Reshaping a nanobody against a fungal Vta1 domain

The starting design was a 120-residue nanobody modelled against a Vta1/callose synthase N-terminal domain-containing protein from sordariomyceta. All structures and binding effects described here were computed, and none was measured.

Target sequence: MASQIPPKLKTADLTRFIIKAAQLEKAKPVISYWCEYWIVNQILSKGLHTGDAETLQYTTTLMEKLERV

Starting nanobody: EVQLVESGGGLVQAGGSLRLSCAASGFTVDNRSTTWYRQAPGKEREWVAAIDDAGYLHYADSVKGRFTISRDNSKNTVYLQMNSLKPEDTAVYYCNVIAEIAPGVYELYWGQGTQVTVSS

A model of the two together, with the target as the first chain:
Amino acid sequence: MASQIPPKLKTADLTRFIIKAAQLEKAKPVISYWCEYWIVNQILSKGLHTGDAETLQYTTTLMEKLERV
Amino acid sequence: EVQLVESGGGLVQAGGSLRLSCAASGFTVDNRSTTWYRQAPGKEREWVAAIDDAGYLHYADSVKGRFTISRDNSKNTVYLQMNSLKPEDTAVYYCNVIAEIAPGVYELYWGQGTQVTVSS
């Protein structure tokens, strides 16, 4: 679940995508996976993790989750 | 072949020091986010320290002032200097690196871990 979304990601308008991916996880896991992959790409390509330990930790956790799928 | 190898762990008495290394092969650590984690038996993995791709340094509150993370691009290695070690620091220490393997394609690489044991 997206119980704790870093403020940096809320400001970057990623909250709605994070929540939607979580909502789809059980019913549409393939769609959820690609949505989360896109979220990781948005974070890293835009440098939202740079200088922000909370966002870096969030991104690492999400990447680790995606490796297991 | 991509590989991360941690080294420098060992047995040390409380108050002692160790320097851990996270050495990369098959990709560079320059401009990459490298993070150290640790996991003690029966506990969840704990985030310890990171040097991000812009070079900012981040530390968990439990290690601030005792641990220092640094990067040596000429040796393709990230270091974790651990001073004033406590028995509570006993754990297997892992590093990971976020790598961009192609434009817009990111991978997370993990090492196998190195044991740190701090005796009282």

Residues are numbered sequentially along each chain, without an antibody numbering scheme. The binder's CDR2 lay against the target loop from H49 to D52, while CDR3 covered a helical surface that included target N41, L44, T60 and M63. The framework joined in, with binder W47 against target A53 and Q57, and binder R45 in a salt bridge with target E64. Each variant was built on the best design so far, called the template, and every replacement named is in the binder.

The first variant was H58N+G104Y. In CDR2, H58 had rested on target G51, D52 and A53, and in CDR3 the G104 backbone had hydrogen-bonded to target N41. Predicted binding was essentially unchanged, so the template stayed. N58 touched only A53, while Y104 kept the backbone bond and reached target S45. A loss and a gain may have cancelled.

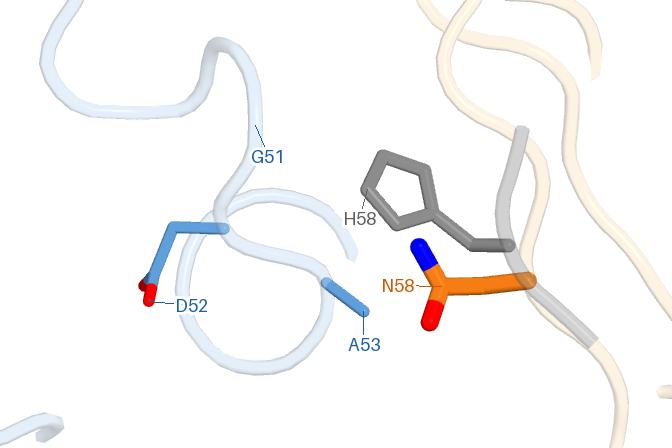
H58N beside target G51, D52 and A53, with the old side chain gray, the new one orange and target residues blue. The close-ups each come from a single predicted structure, whose polar contacts are dashed; a bond that most other predictions lack is treated as absent in the text.

I98T+E107D+L108F changed CDR3, where I98 had packed against target L44 and M63, E107 had sat near the like-charged target E67, and L108 had covered target T60, M63 and E64. Benchmarked against the template, it ranked far lower for predicted binding. No reliable pose emerged. Altering both aliphatic residues may have spoiled the hydrophobic fit around M63.

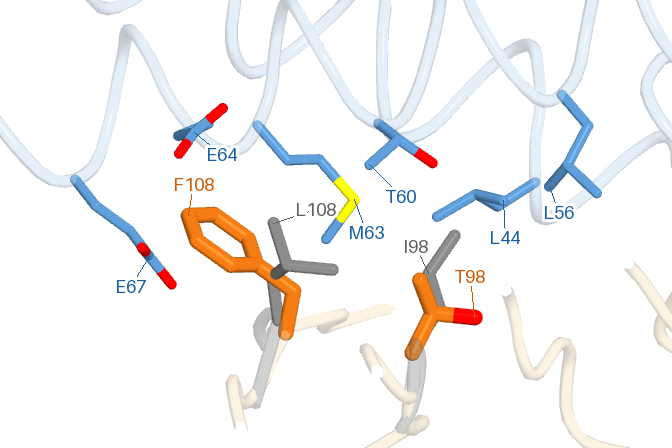
L108F and I98T laid onto the template's pose, near target L44, T60, M63 and E64.

Next came N96S+Y106N, also in CDR3. N96 had grazed target T60, and Y106 had leaned on target N41 and L44. With these in place, the model had the binder matching the template, which was kept. S96 made no lasting contact, but N106 still touched L44 and hydrogen-bonded to target Y37 and N41. Polar bonds may have made up for the missing ring.

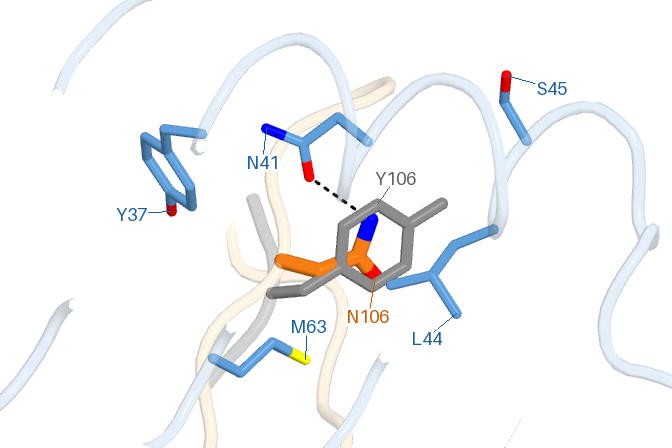
Y106N among target Y37, N41, L44, S45 and M63.

I98Y replaced only the isoleucine lying against target L44 and M63. Its affinity was estimated to be far lower than the template's, and it had no dependable pose. Tyrosine is bulkier and carries a polar tip, so it probably fitted badly on this small hydrophobic patch.

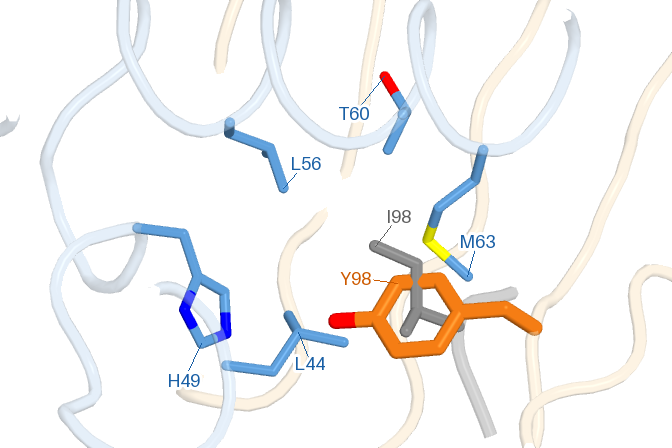
I98Y with target L44, H49, L56, T60 and M63.

T35S+I98E+Y106R altered a CDR1 threonine that had brushed target L56, along with I98 on target L44 and M63 and Y106 on target N41 and L44. Binding probably deteriorated sharply, as the prediction settled on no convincing arrangement. Putting charges against hydrophobic side chains was a plausible cause, though no replacement could be singled out.

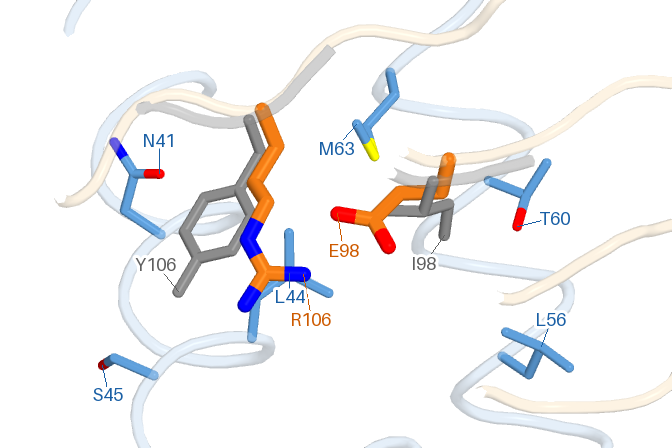
Y106R and I98E near target N41, L44, S45 and M63.

D52G removed a CDR2 side chain that had hydrogen-bonded to the backbone of target G51. The variant ranked far below the template for predicted binding. G52 held no steady contact, and binder D53 and Y56 lost packing against target H49 and T50, respectively. The aspartate seemed to position its neighbours on the target loop.

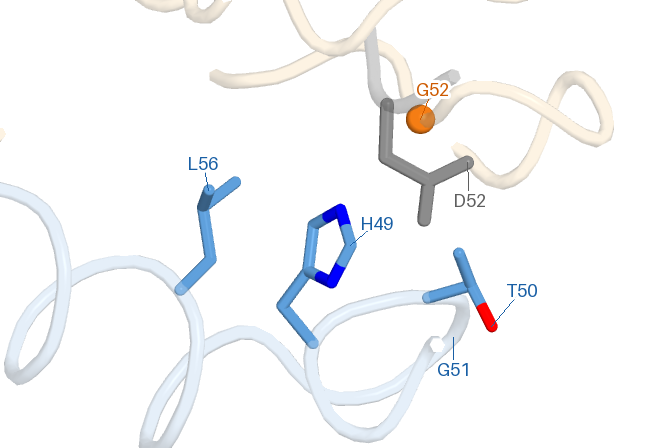
D52G beside target H49, T50, G51 and L56.

One residue along, D53N changed an aspartate that had hydrogen-bonded to target H49 and T50 and packed against H49. With it, the binder appeared in the model to outbind the template, and this variant became the new template. The contacts were the same and did not explain the gain. Perhaps a neutral amide was cheaper to shield from water than a carboxylate.

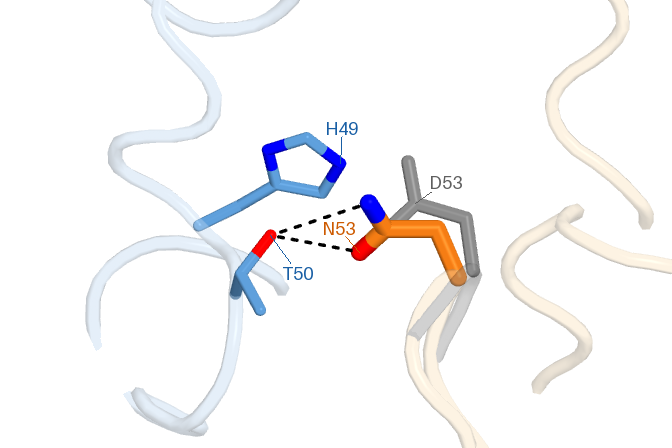
D53N next to target H49 and T50.

I98E+G104E+L108V returned to CDR3. I98 had touched target L44 and M63, and G104 had bonded to target N41. L108 had covered target T60, M63 and E64, with a backbone bond to E67. Estimated affinity fell far below the template's, and no trustworthy pose was found. Added negative charge and a shorter side chain at 108 could each have weakened the packing.

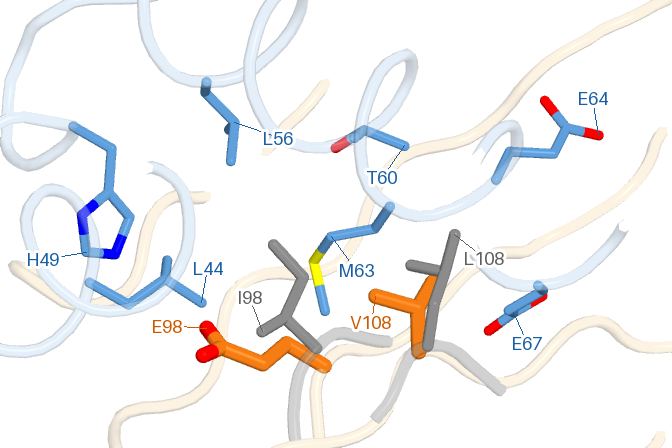
I98E and L108V laid onto the template's pose, near target L44, T60, M63 and E64.

D52H+E107F+L108I replaced the aspartate bonded to target G51, the glutamate near target E67 and the leucine over target T60, M63 and E64. Predicted binding deteriorated severely, and the binder could not be placed with confidence. Losing the aspartate's bond may have been enough, given D52G, but the other replacements could have contributed.

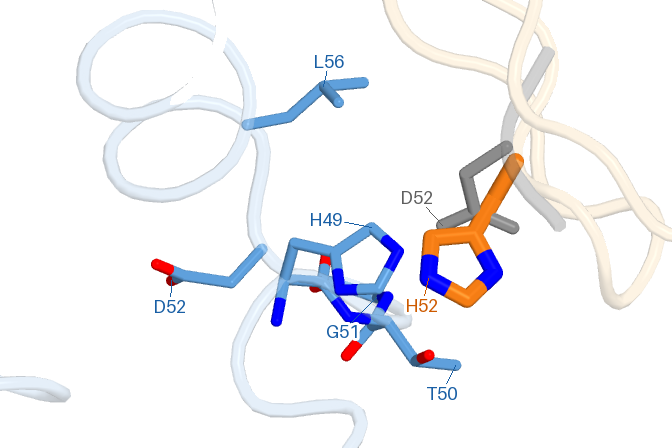
D52H laid onto the template's pose, beside target H49, T50, G51 and D52.

In S33N+H58L, the CDR1 serine had touched target L56, and the histidine had rested on target G51, D52 and A53. This variant ranked higher for predicted binding and took over as the template. N33 hydrogen-bonded to target H49, while L58 packed on G51 and A53. Binder D52 and A54 settled against target T50, and W110 gained a bond to target E64, although N53 kept only its bond to H49. The extra polar partner for H49 and a nonpolar cover for A53 may both have helped.

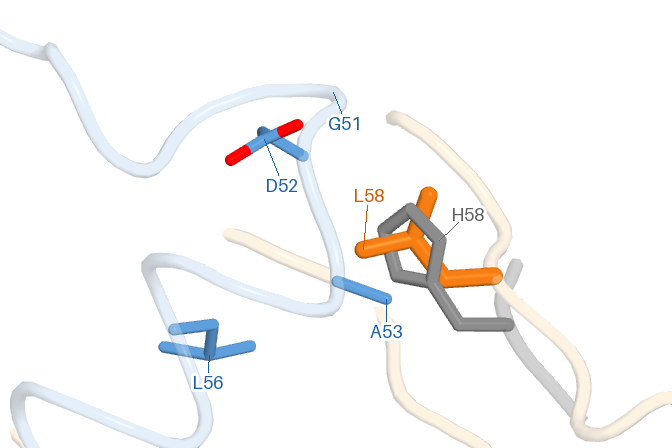
H58L against target G51, D52, A53 and L56.

N53R+L58K+E107D changed the asparagine bonded to target H49, the leucine on target G51 and A53, and the glutamate near target E67. The binder appeared to underperform the template badly in the model, with no credible pose. Long, positively charged side chains may have been hard to accommodate against the target loop.

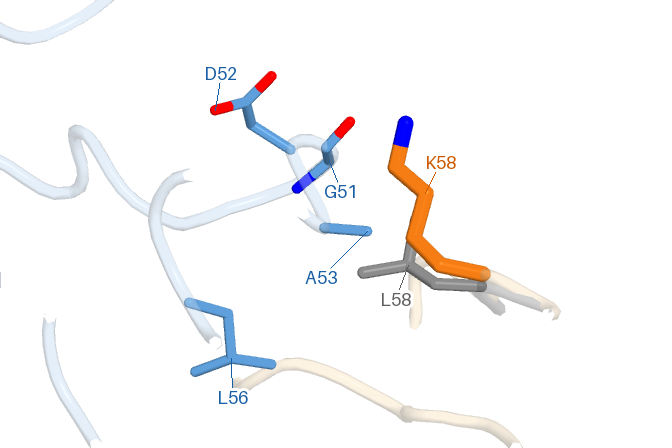
L58K laid onto the template's pose, near target G51, D52, A53 and L56.

L108F, on its own, replaced the leucine over target T60, M63 and E64. Affinity was estimated to be much lower than the template's. F108 kept those partners and reached E67, but binder W47 lost its packing on target A53, and binder A54 on target T50. Despite some new contacts elsewhere, the larger ring seemed to shift the binder into a poorer fit.

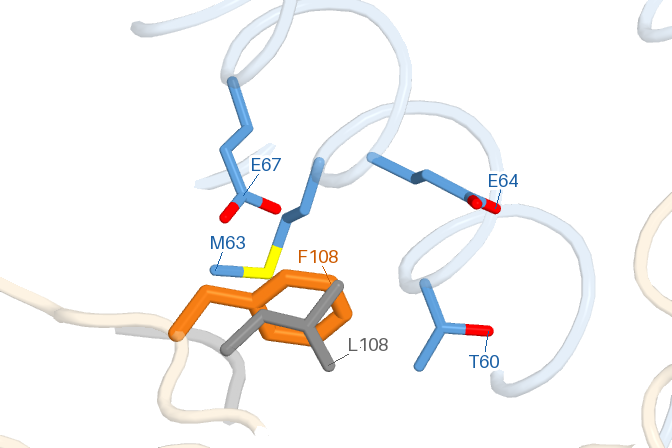
L108F over target T60, M63, E64 and E67.

N33L+L108R changed the same leucine and the asparagine bonded to target H49. Binding probably deteriorated steeply, according to the prediction. L33 traded that bond for packing on target L56. R108 stayed on M63 and formed a salt bridge with target E67 but left T60 and E64, and binder W47 and A54 lost the same contacts as with L108F. The salt bridge apparently could not repay those losses.

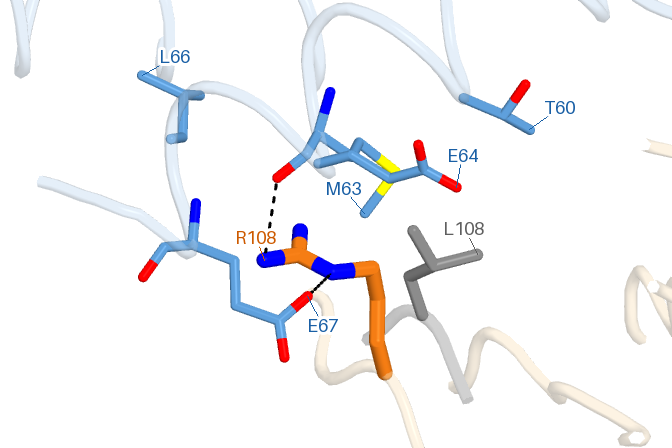
L108R near target T60, M63, E64, L66 and E67.

L58I+G104P altered the leucine on target G51 and A53 and the glycine whose backbone bonded to target N41. It ranked far lower than the template for predicted binding. Both positions kept their contacts, while binder N33 gained packing on target L56 and W110 lost its bond to target E64. These small changes hardly explained the drop, though proline's rigidity or isoleucine's branching may have strained the fit.

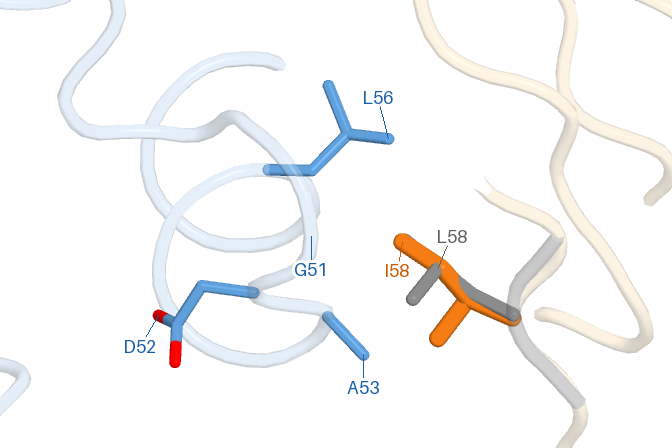
L58I beside target G51, D52, A53 and L56.

N53Q lengthened the amide bonded to target H49. The binder appeared in the model to match the template, which stayed in place. Q53 kept the bond, packed on target H49 and T50, and bonded to the backbone of target L44. The greater flexibility of glutamine may have offset its added contacts.

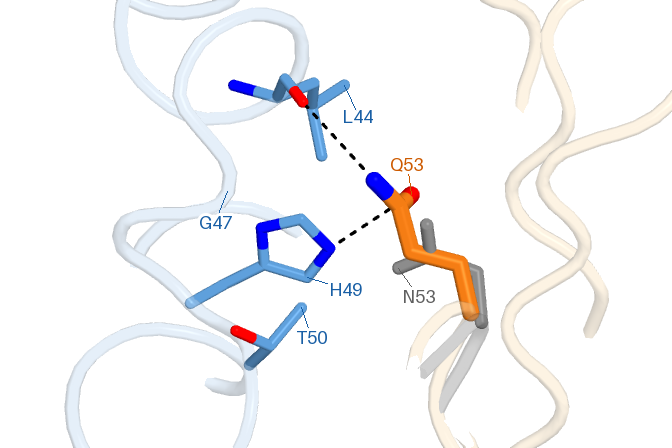
N53Q among target L44, G47, H49 and T50.

In V29F+G104Y+Y106W, V29 in CDR1 had made no steady target contact, and G104 had bonded to target N41. Y106 had packed on target N41 and L44 and bonded to the backbone of S45. Affinity was estimated to be higher than the template's, and the variant was adopted. F29 made no steady contact either, Y104 packed on S45, and W106 lay on L44 and hydrogen-bonded to S45. Broader aromatic coverage may have outweighed the lost N41 contacts, but no replacement was isolated, and G104Y had earlier been part of a tie.

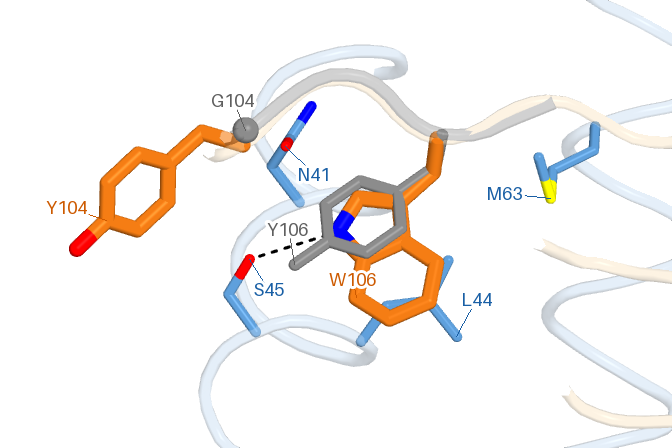
Y106W and G104Y near target N41, L44, S45 and M63.

That variant was the best overall, carrying V29F+S33N+D53N+H58L+G104Y+Y106W. Its predicted binding was far better than the start's, and its interface was modelled with confidence.

Final nanobody: EVQLVESGGGLVQAGGSLRLSCAASGFTFDNRNTTWYRQAPGKEREWVAAIDNAGYLLYADSVKGRFTISRDNSKNTVYLQMNSLKPEDTAVYYCNVIAEIAPYVWELYWGQGTQVTVSS

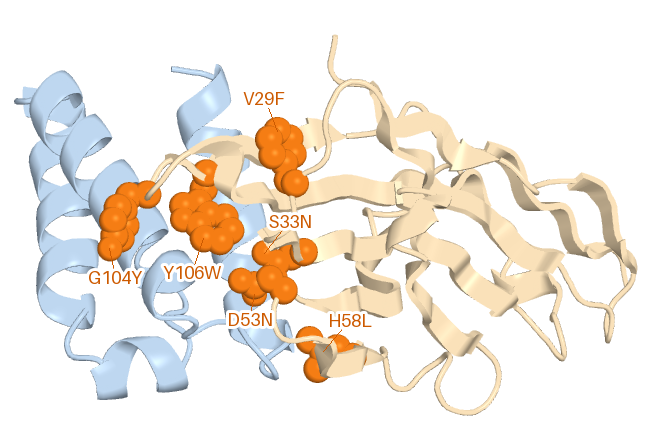
The final complex, with the target pale blue, the binder pale orange and side chains that differ from the start as orange spheres.

The predictions favored medium-sized aliphatic side chains over target L44, T60 and M63, namely binder I98 and L108. Every variant that changed either fared far worse, including those with a lone aromatic replacement. Around them, the framework's Y37, W47, R45 and W110 held the helix from target A53 to E64.

At the target's H49 to G51 loop, the predictions favored aspartate at binder position 52 and a neutral amide at 53, along with the pairing of N33 and L58. Over target L44 and S45, they favored Y104 and W106, introduced together with F29, although 106 also tolerated asparagine. They argued against extra bulk at 98 or 108 and against removing binder D52. With less certainty, since these came only in combinations, they also disfavored proline at 104 and new charges at 53, 58, 98, 104, 106 or 108.